Side-chain preferences of a minibinder against a metal-binding protein

The starting design is a helical minibinder of 75 residues that lays its first two helices, and the loop between them, against a largely hydrophobic patch on its target, a metal-binding protein. All structures and binding outcomes described here are computed, and none comes from an experiment.

Target sequence: MKKILIVSCNNIRDNHCIGCLKCFKALSRREGEFARYKDEEVEVVGWTTCGGCPGMVIPRVMLVQELAKHYENDYDVIHLGTCMVKATTVSKCQLDLEFIKDKLQTLFGKEVVIGTHTY

Starting design: QSLYEELKESVKELVEMGKLSESQIRRAFREFFIVKAIIKGIYDYSEEELEEYVDFFMEQYDEENAEELFDEKFN

The two are predicted to dock like this:
Amino acid sequence: MKKILIVSCNNIRDNHCIGCLKCFKALSRREGEFARYKDEEVEVVGWTTCGGCPGMVIPRVMLVQELAKHYENDYDVIHLGTCMVKATTVSKCQLDLEFIKDKLQTLFGKEVVIGTHTY
Amino acid sequence: QSLYEELKESVKELVEMGKLSESQIRRAFREFFIVKAIIKGIYDYSEEELEEYVDFFMEQYDEENAEELFDEKFN
């Protein structure tokens, strides 16, 4: 059993994806970065966002982790959504996803994966 | 190190890097209040009380005694 947290781009989630259906489809079918779980059960512990531009991922995940511990359902892996990758590579998002990945891994000892679905 | 101190360090680091806006600093401390309230089982605050508390915190978050002032308001 793998337990995961998903982090999405706040703007893309509300304005384009409008329900994260592509991420849920990829998870159910073990596609994209979820292919790593093809032989495992997966639980989505939580689904949060960057908090809006320029993004507050690190402090938000710190607080989400405290709630996960409080509810006794801590997660193992953090996925930074493909929407965040897209926002930083072909749009205006100024987040440094590699910096965020390294910081989250150092602060919390969690595996961080950049990506969810494929486009 | 307490959750408050960890959050304050992260916020200060990101502010120094130019990676947080003032509204996001406020949002982070608002979420800290919400998390502390949930953990303590406190649900009977209004939106106005939350915003007043966050206003107080935004004036004091860089002060040595800010965590103590927060705990006084909850206890």

On binder helix 1, Leu3, Glu6, Leu7 and Leu14 cover the target helix that bears Ile58, Pro59, Met62, Leu63 and Glu66, while Met17 rests on target Phe99 and Glu13 forms a salt bridge with target Lys103. Binder Leu20, Gln24 and Arg27 meet the target loop running from Gly52 to Met56. Further along helix 2, Glu31 pairs with target Arg60, and Phe32, Val35, Ile38 and Ile39 line up against target Leu63, Leu67 and His70. Each mutant is made from the best binder design so far and compared with it.

1. Phenylalanine in place of Leu3 is predicted to be neutral. The ring lies against target Met62, Leu63 and Glu66, just as leucine does. Neighbouring contacts shift, with binder Ser10 taking over from Glu6 on target Met62, but the exchange brings no net gain and the mutation is not kept.

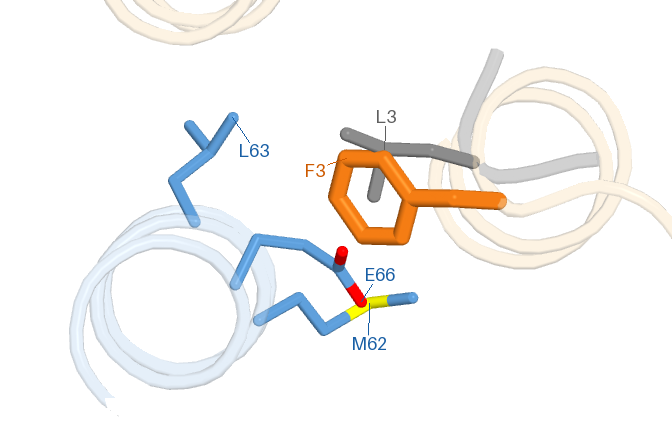
Phenylalanine in place of Leu3 beside target Met62, Leu63 and Glu66, with the old side chain gray, the new one orange and target residues blue. The close-ups each come from a single predicted structure, whose polar contacts are dashed; the description keeps to bonds found in a majority of the models.

2. Valine in place of Phe56 leaves predicted binding essentially unchanged. This position is on binder helix 3, where neither side chain makes lasting contact with the target, which probably explains the indifference.

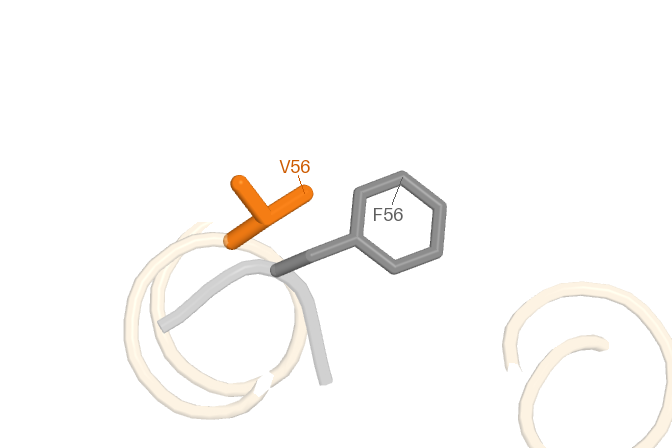
Valine in place of binder Phe56, with no target residue near enough to draw.

3. With isoleucine in place of Lys19, predicted affinity falls. The lysine, in the binder loop, only grazes target Pro54, Gly55 and Gln94. The mutant cannot be placed reliably on the target, so contacts do not explain the loss.

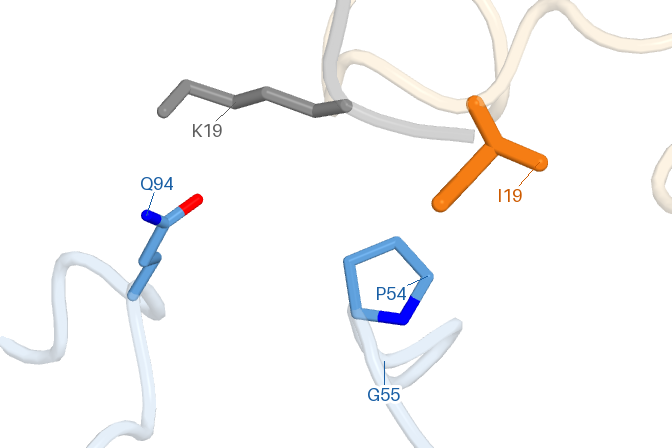
Isoleucine in place of Lys19, overlaid on the earlier design's pose near target Pro54, Gly55 and Gln94.

4. Phenylalanine in place of Leu7, together with lysine in place of Arg27, ranks about the same. The ring retains target Pro59 and Leu63 but not Met62, and the lysine adds a hydrogen bond to the backbone of target Gly51 while staying near the like charge of target Arg60. Binder Ser10 and Val11 gain contact as Leu3 and Phe32 lose some, so the changes may cancel.

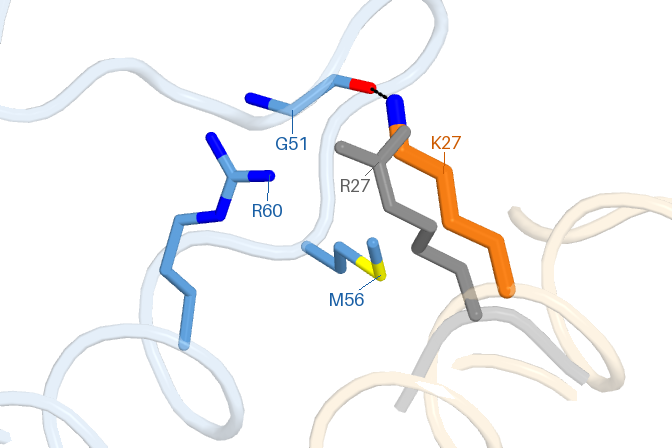
Lysine in place of Arg27, shown with target Gly51, Met56 and Arg60.

5. Valine in place of Leu3 and proline in place of Leu20 together reduce predicted binding. The shorter valine reaches target Glu66 but no longer Met62 or Leu63, and the proline gives up target Met56 for a glancing approach to Pro54. Both remove hydrophobic packing, and either could be responsible.

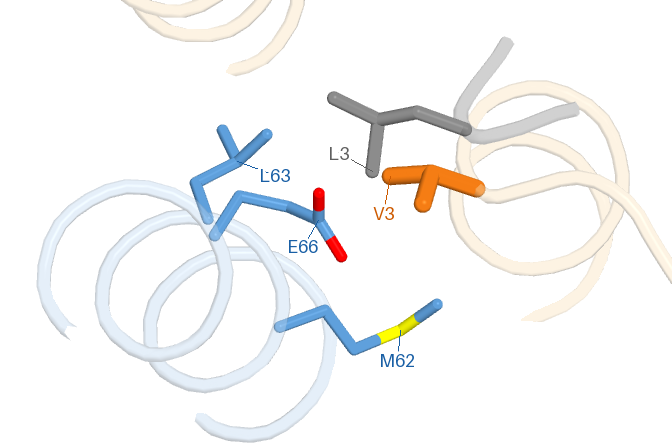
Valine in place of Leu3, beside target Met62, Leu63 and Glu66.

6. With isoleucine in place of Leu14 and arginine in place of Lys19, predicted affinity decreases. Isoleucine, which branches closer to the backbone, holds target Pro59 but loses Ile58. The arginine gains a hydrogen bond to the backbone of target Gln94. Lost packing may outweigh that bond, although the two effects are not separated.

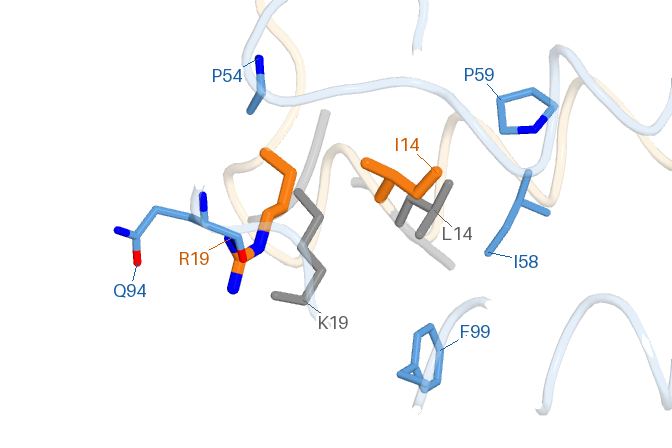
Isoleucine in place of Leu14 and arginine in place of Lys19, among target Pro54, Ile58, Pro59, Gln94 and Phe99.

7. Alanine in place of Leu7, combined with methionine in place of Arg27, is predicted to be strongly deleterious. Beforehand, Leu7 covers target Pro59, Met62 and Leu63, and Arg27 lies on target Met56. The mutant has no dependable bound arrangement to inspect, but alanine is plausibly too small to fill the space leucine leaves.

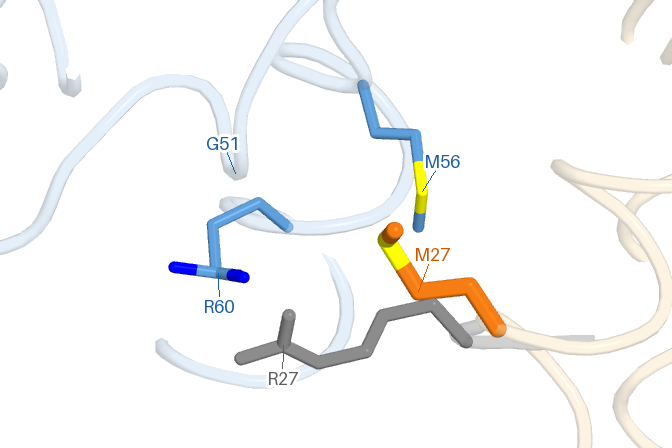
Methionine in place of Arg27, with target Gly51, Met56 and Arg60.

8. Phenylalanine in place of Leu7, now alone, leaves predicted affinity about level. The ring again touches target Pro59 and Leu63. Binder Ser10 and Val11 come into contact with the target, but Leu3 parts from target Met62 and Leu63, and Met17 from target Phe99. The extra bulk appears to redistribute the packing.

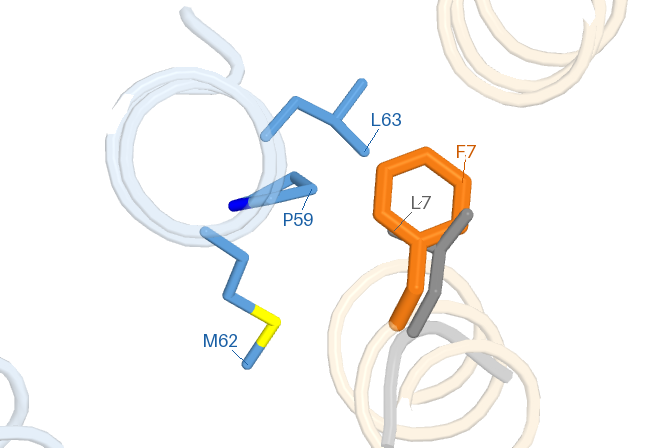
Phenylalanine in place of Leu7, near target Pro59, Met62 and Leu63.

9. Methionine in place of both Arg27 and Ile39 is predicted to be neutral. These helix 2 positions keep their respective target partners, Met56 and His70. Removing the positive charge near target Arg60 might be expected to relieve repulsion, yet the pair shows no benefit, and the starting design remains the best so far.

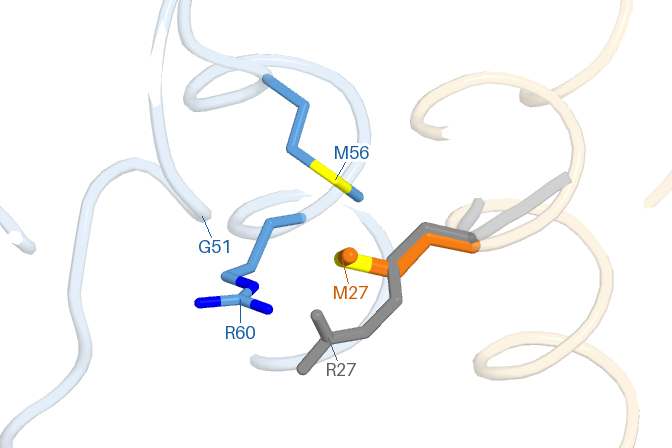
Methionine in place of Arg27, alongside target Gly51, Met56 and Arg60.

10. With valine in place of Ser10, predicted affinity rises. The small, polar serine on helix 1 only skims target Ile58, Pro59 and Met62, whereas valine settles against Met62. A nonpolar side chain probably suits this hydrophobic surface better than a hydroxyl does. Val10 is carried forward.

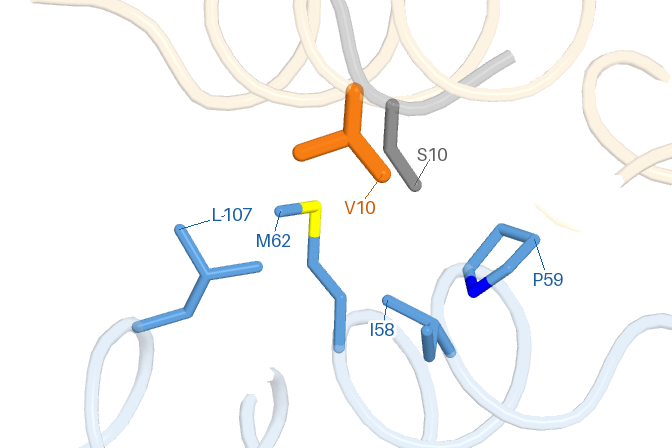
Valine in place of Ser10, among target Ile58, Pro59, Met62 and Leu107.

11. Proline in place of Leu14, with glutamate in place of Lys19, ranks far worse. In the best design so far, Leu14 contacts target Ile58, Pro59 and Phe99, and Lys19 also rests on Phe99. Proline scarcely reaches that ring, glutamate makes no stable contact, and binder Met17 leaves the ring too. Proline may also distort helix 1, and glutamate may be repelled by target Asp96.

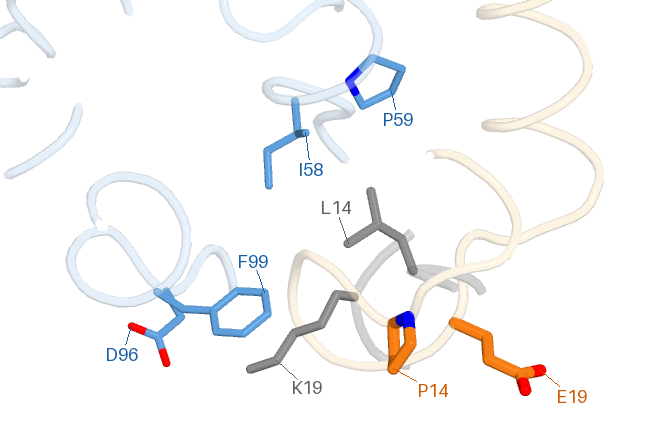
Proline in place of Leu14 and glutamate in place of Lys19, with target Ile58, Pro59, Asp96 and Phe99.

12. Phenylalanine in place of Leu3, this time alongside Val10, improves predicted binding. Its target partners are still Met62, Leu63 and Glu66. Elsewhere, binder Gln24 and Arg27 gain hydrogen bonds to the backbone of the target loop, and Arg27 is no longer close to target Arg60. Since the same mutation is neutral with Ser10, Val10 may help the binder seat the larger ring. Phe3 is retained.

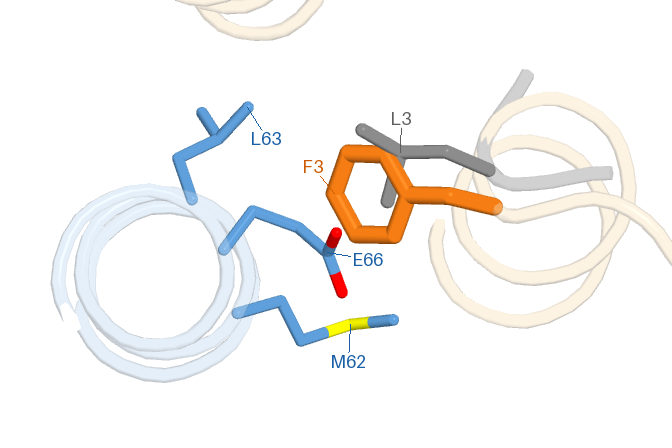
Phenylalanine in place of Leu3, next to target Met62, Leu63 and Glu66.

13. Tyrosine in place of Lys19 makes little difference to predicted affinity. The lysine now forms a salt bridge with target Asp96 as well as lying on Phe99, and tyrosine keeps only the latter contact. Packing between aromatic rings may compensate for the lost charge pair. Lys19 stays.

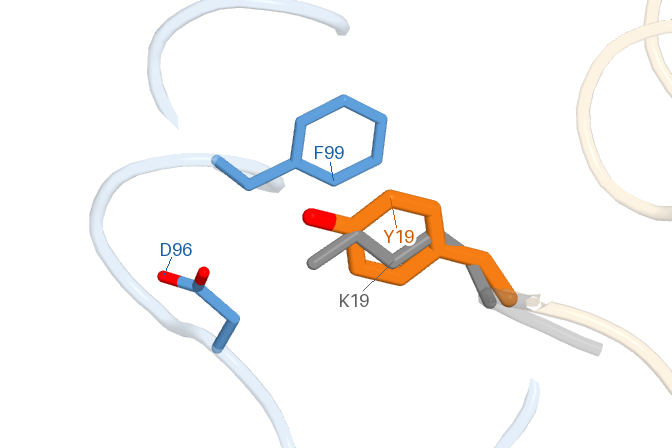
Tyrosine in place of Lys19, beside target Asp96 and Phe99.

14. With alanine in place of Leu7 and leucine in place of Glu13, predicted affinity falls sharply. Alanine loses target Pro59 and Met62, while position 13 trades its salt bridge with target Lys103 for packing against Ile58 and Met62. The binder shifts, taking Phe3 off target Met62, Leu63 and Glu66. Both mutants containing Ala7 fare very poorly, which casts suspicion on it without isolating it.

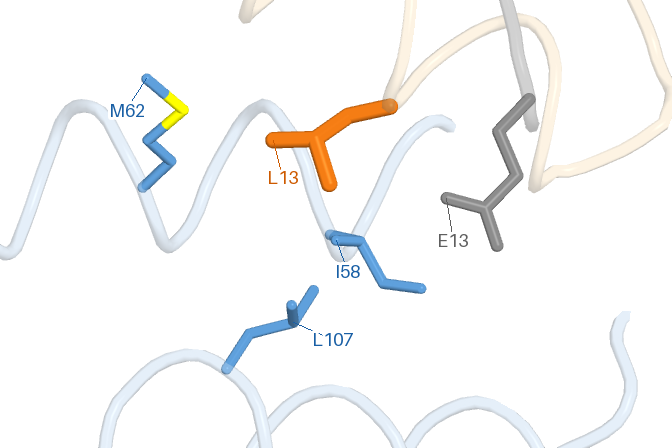
Leucine in place of Glu13 near target Ile58, Met62 and Leu107, with the old binder overlaid on the new pose.

15. Isoleucine in place of Leu20 is predicted to be deleterious. Leucine reaches from the binder loop to target Met56, whereas its isomer merely brushes target Pro59. As the two are similar in size and hydrophobicity, shape is the likely cause.

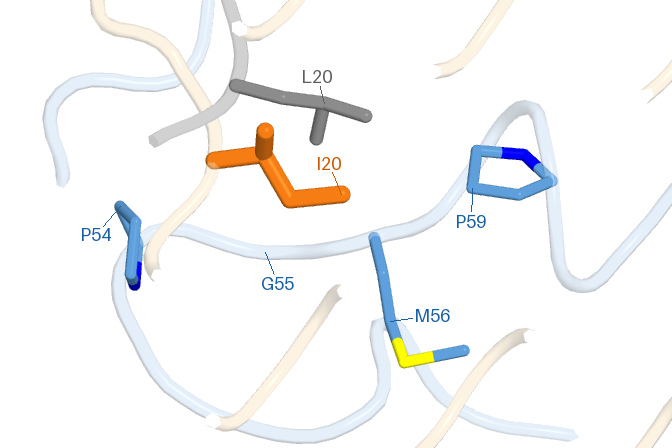
Isoleucine in place of Leu20, with target Pro54, Gly55, Met56 and Pro59.

16. With phenylalanine in place of Glu31, predicted binding is reduced. The ring on helix 2 keeps contact with target Met56 and adds Leu63, but cannot form the salt bridge with target Arg60. Charge pairing seems to be worth more here than added hydrophobic surface.

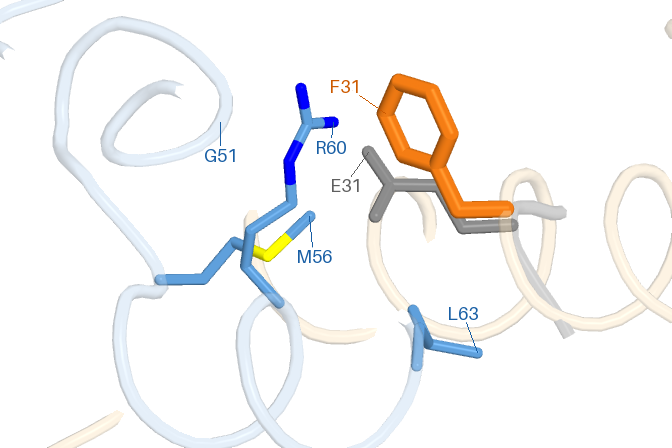
Phenylalanine in place of Glu31, among target Gly51, Met56, Arg60 and Leu63.

17. Phenylalanine in place of Leu7 and isoleucine in place of Gln24 together increase predicted affinity. Leu7 at this stage touches target Pro59 and Met62, and the ring extends this to Leu63. Isoleucine gives up hydrogen bonds to the backbone of target Pro54 and Gly55, keeps the packing on Pro54 and adds Met56. Binder Leu20 and Ser21 also gain contacts, although Leu14 leaves target Pro59. Broader hydrophobic coverage probably underlies the gain, which cannot be assigned to either mutation alone, and both are kept.

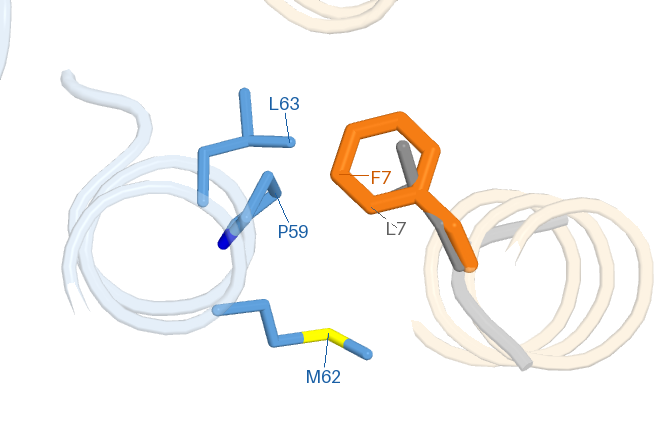
Phenylalanine in place of Leu7, beside target Pro59, Met62 and Leu63.

This last mutant is the best design overall. It differs from the start by Phe3, Phe7, Val10 and Ile24, ranks far better than the starting design, and has a confidently predicted interface.

Final design: QSFYEEFKEVVKELVEMGKLSESIIRRAFREFFIVKAIIKGIYDYSEEELEEYVDFFMEQYDEENAEELFDEKFN

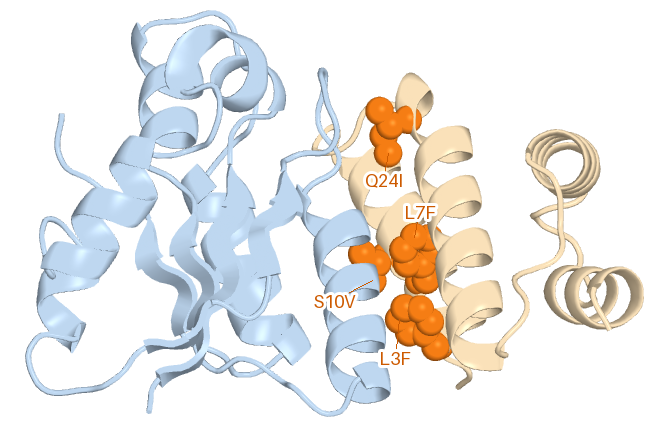
The whole final complex, with the target pale blue, the binder pale orange and the side chains that differ from the start as orange spheres.

The predictions favor, above all, a well-filled hydrophobic face on binder helix 1, opposite target Ile58, Pro59, Met62 and Leu63. Valine at position 10 is beneficial as a single mutation, and phenylalanine at position 3 becomes so once that valine is present. Position 7 appears to need a large nonpolar side chain, with phenylalanine neutral in the starting design and part of a favorable pair later. Leucine at position 14, together with Met17 and Lys19, extends the face to target Phe99. At position 19, tyrosine serves about as well as lysine, but isoleucine does not.

Around target Pro54 and Met56, the predictions favor leucine at binder position 20 and, at least in company with Phe7, isoleucine at 24. They also favor glutamate at 31 opposite target Arg60. The best design retains the salt bridge from Glu13 to target Lys103 and the nonpolar run from Phe32 to Ile39, although their separate contributions are untested. The changes to avoid are those that accompany lower predicted affinity: smaller side chains at binder positions 3 and 7, proline or isoleucine at 14 and 20, and hydrophobic replacements for the salt-bridging glutamates. Of these, only isoleucine at 20 and phenylalanine at 31 are tested alone, so the others are cautions drawn from paired mutations.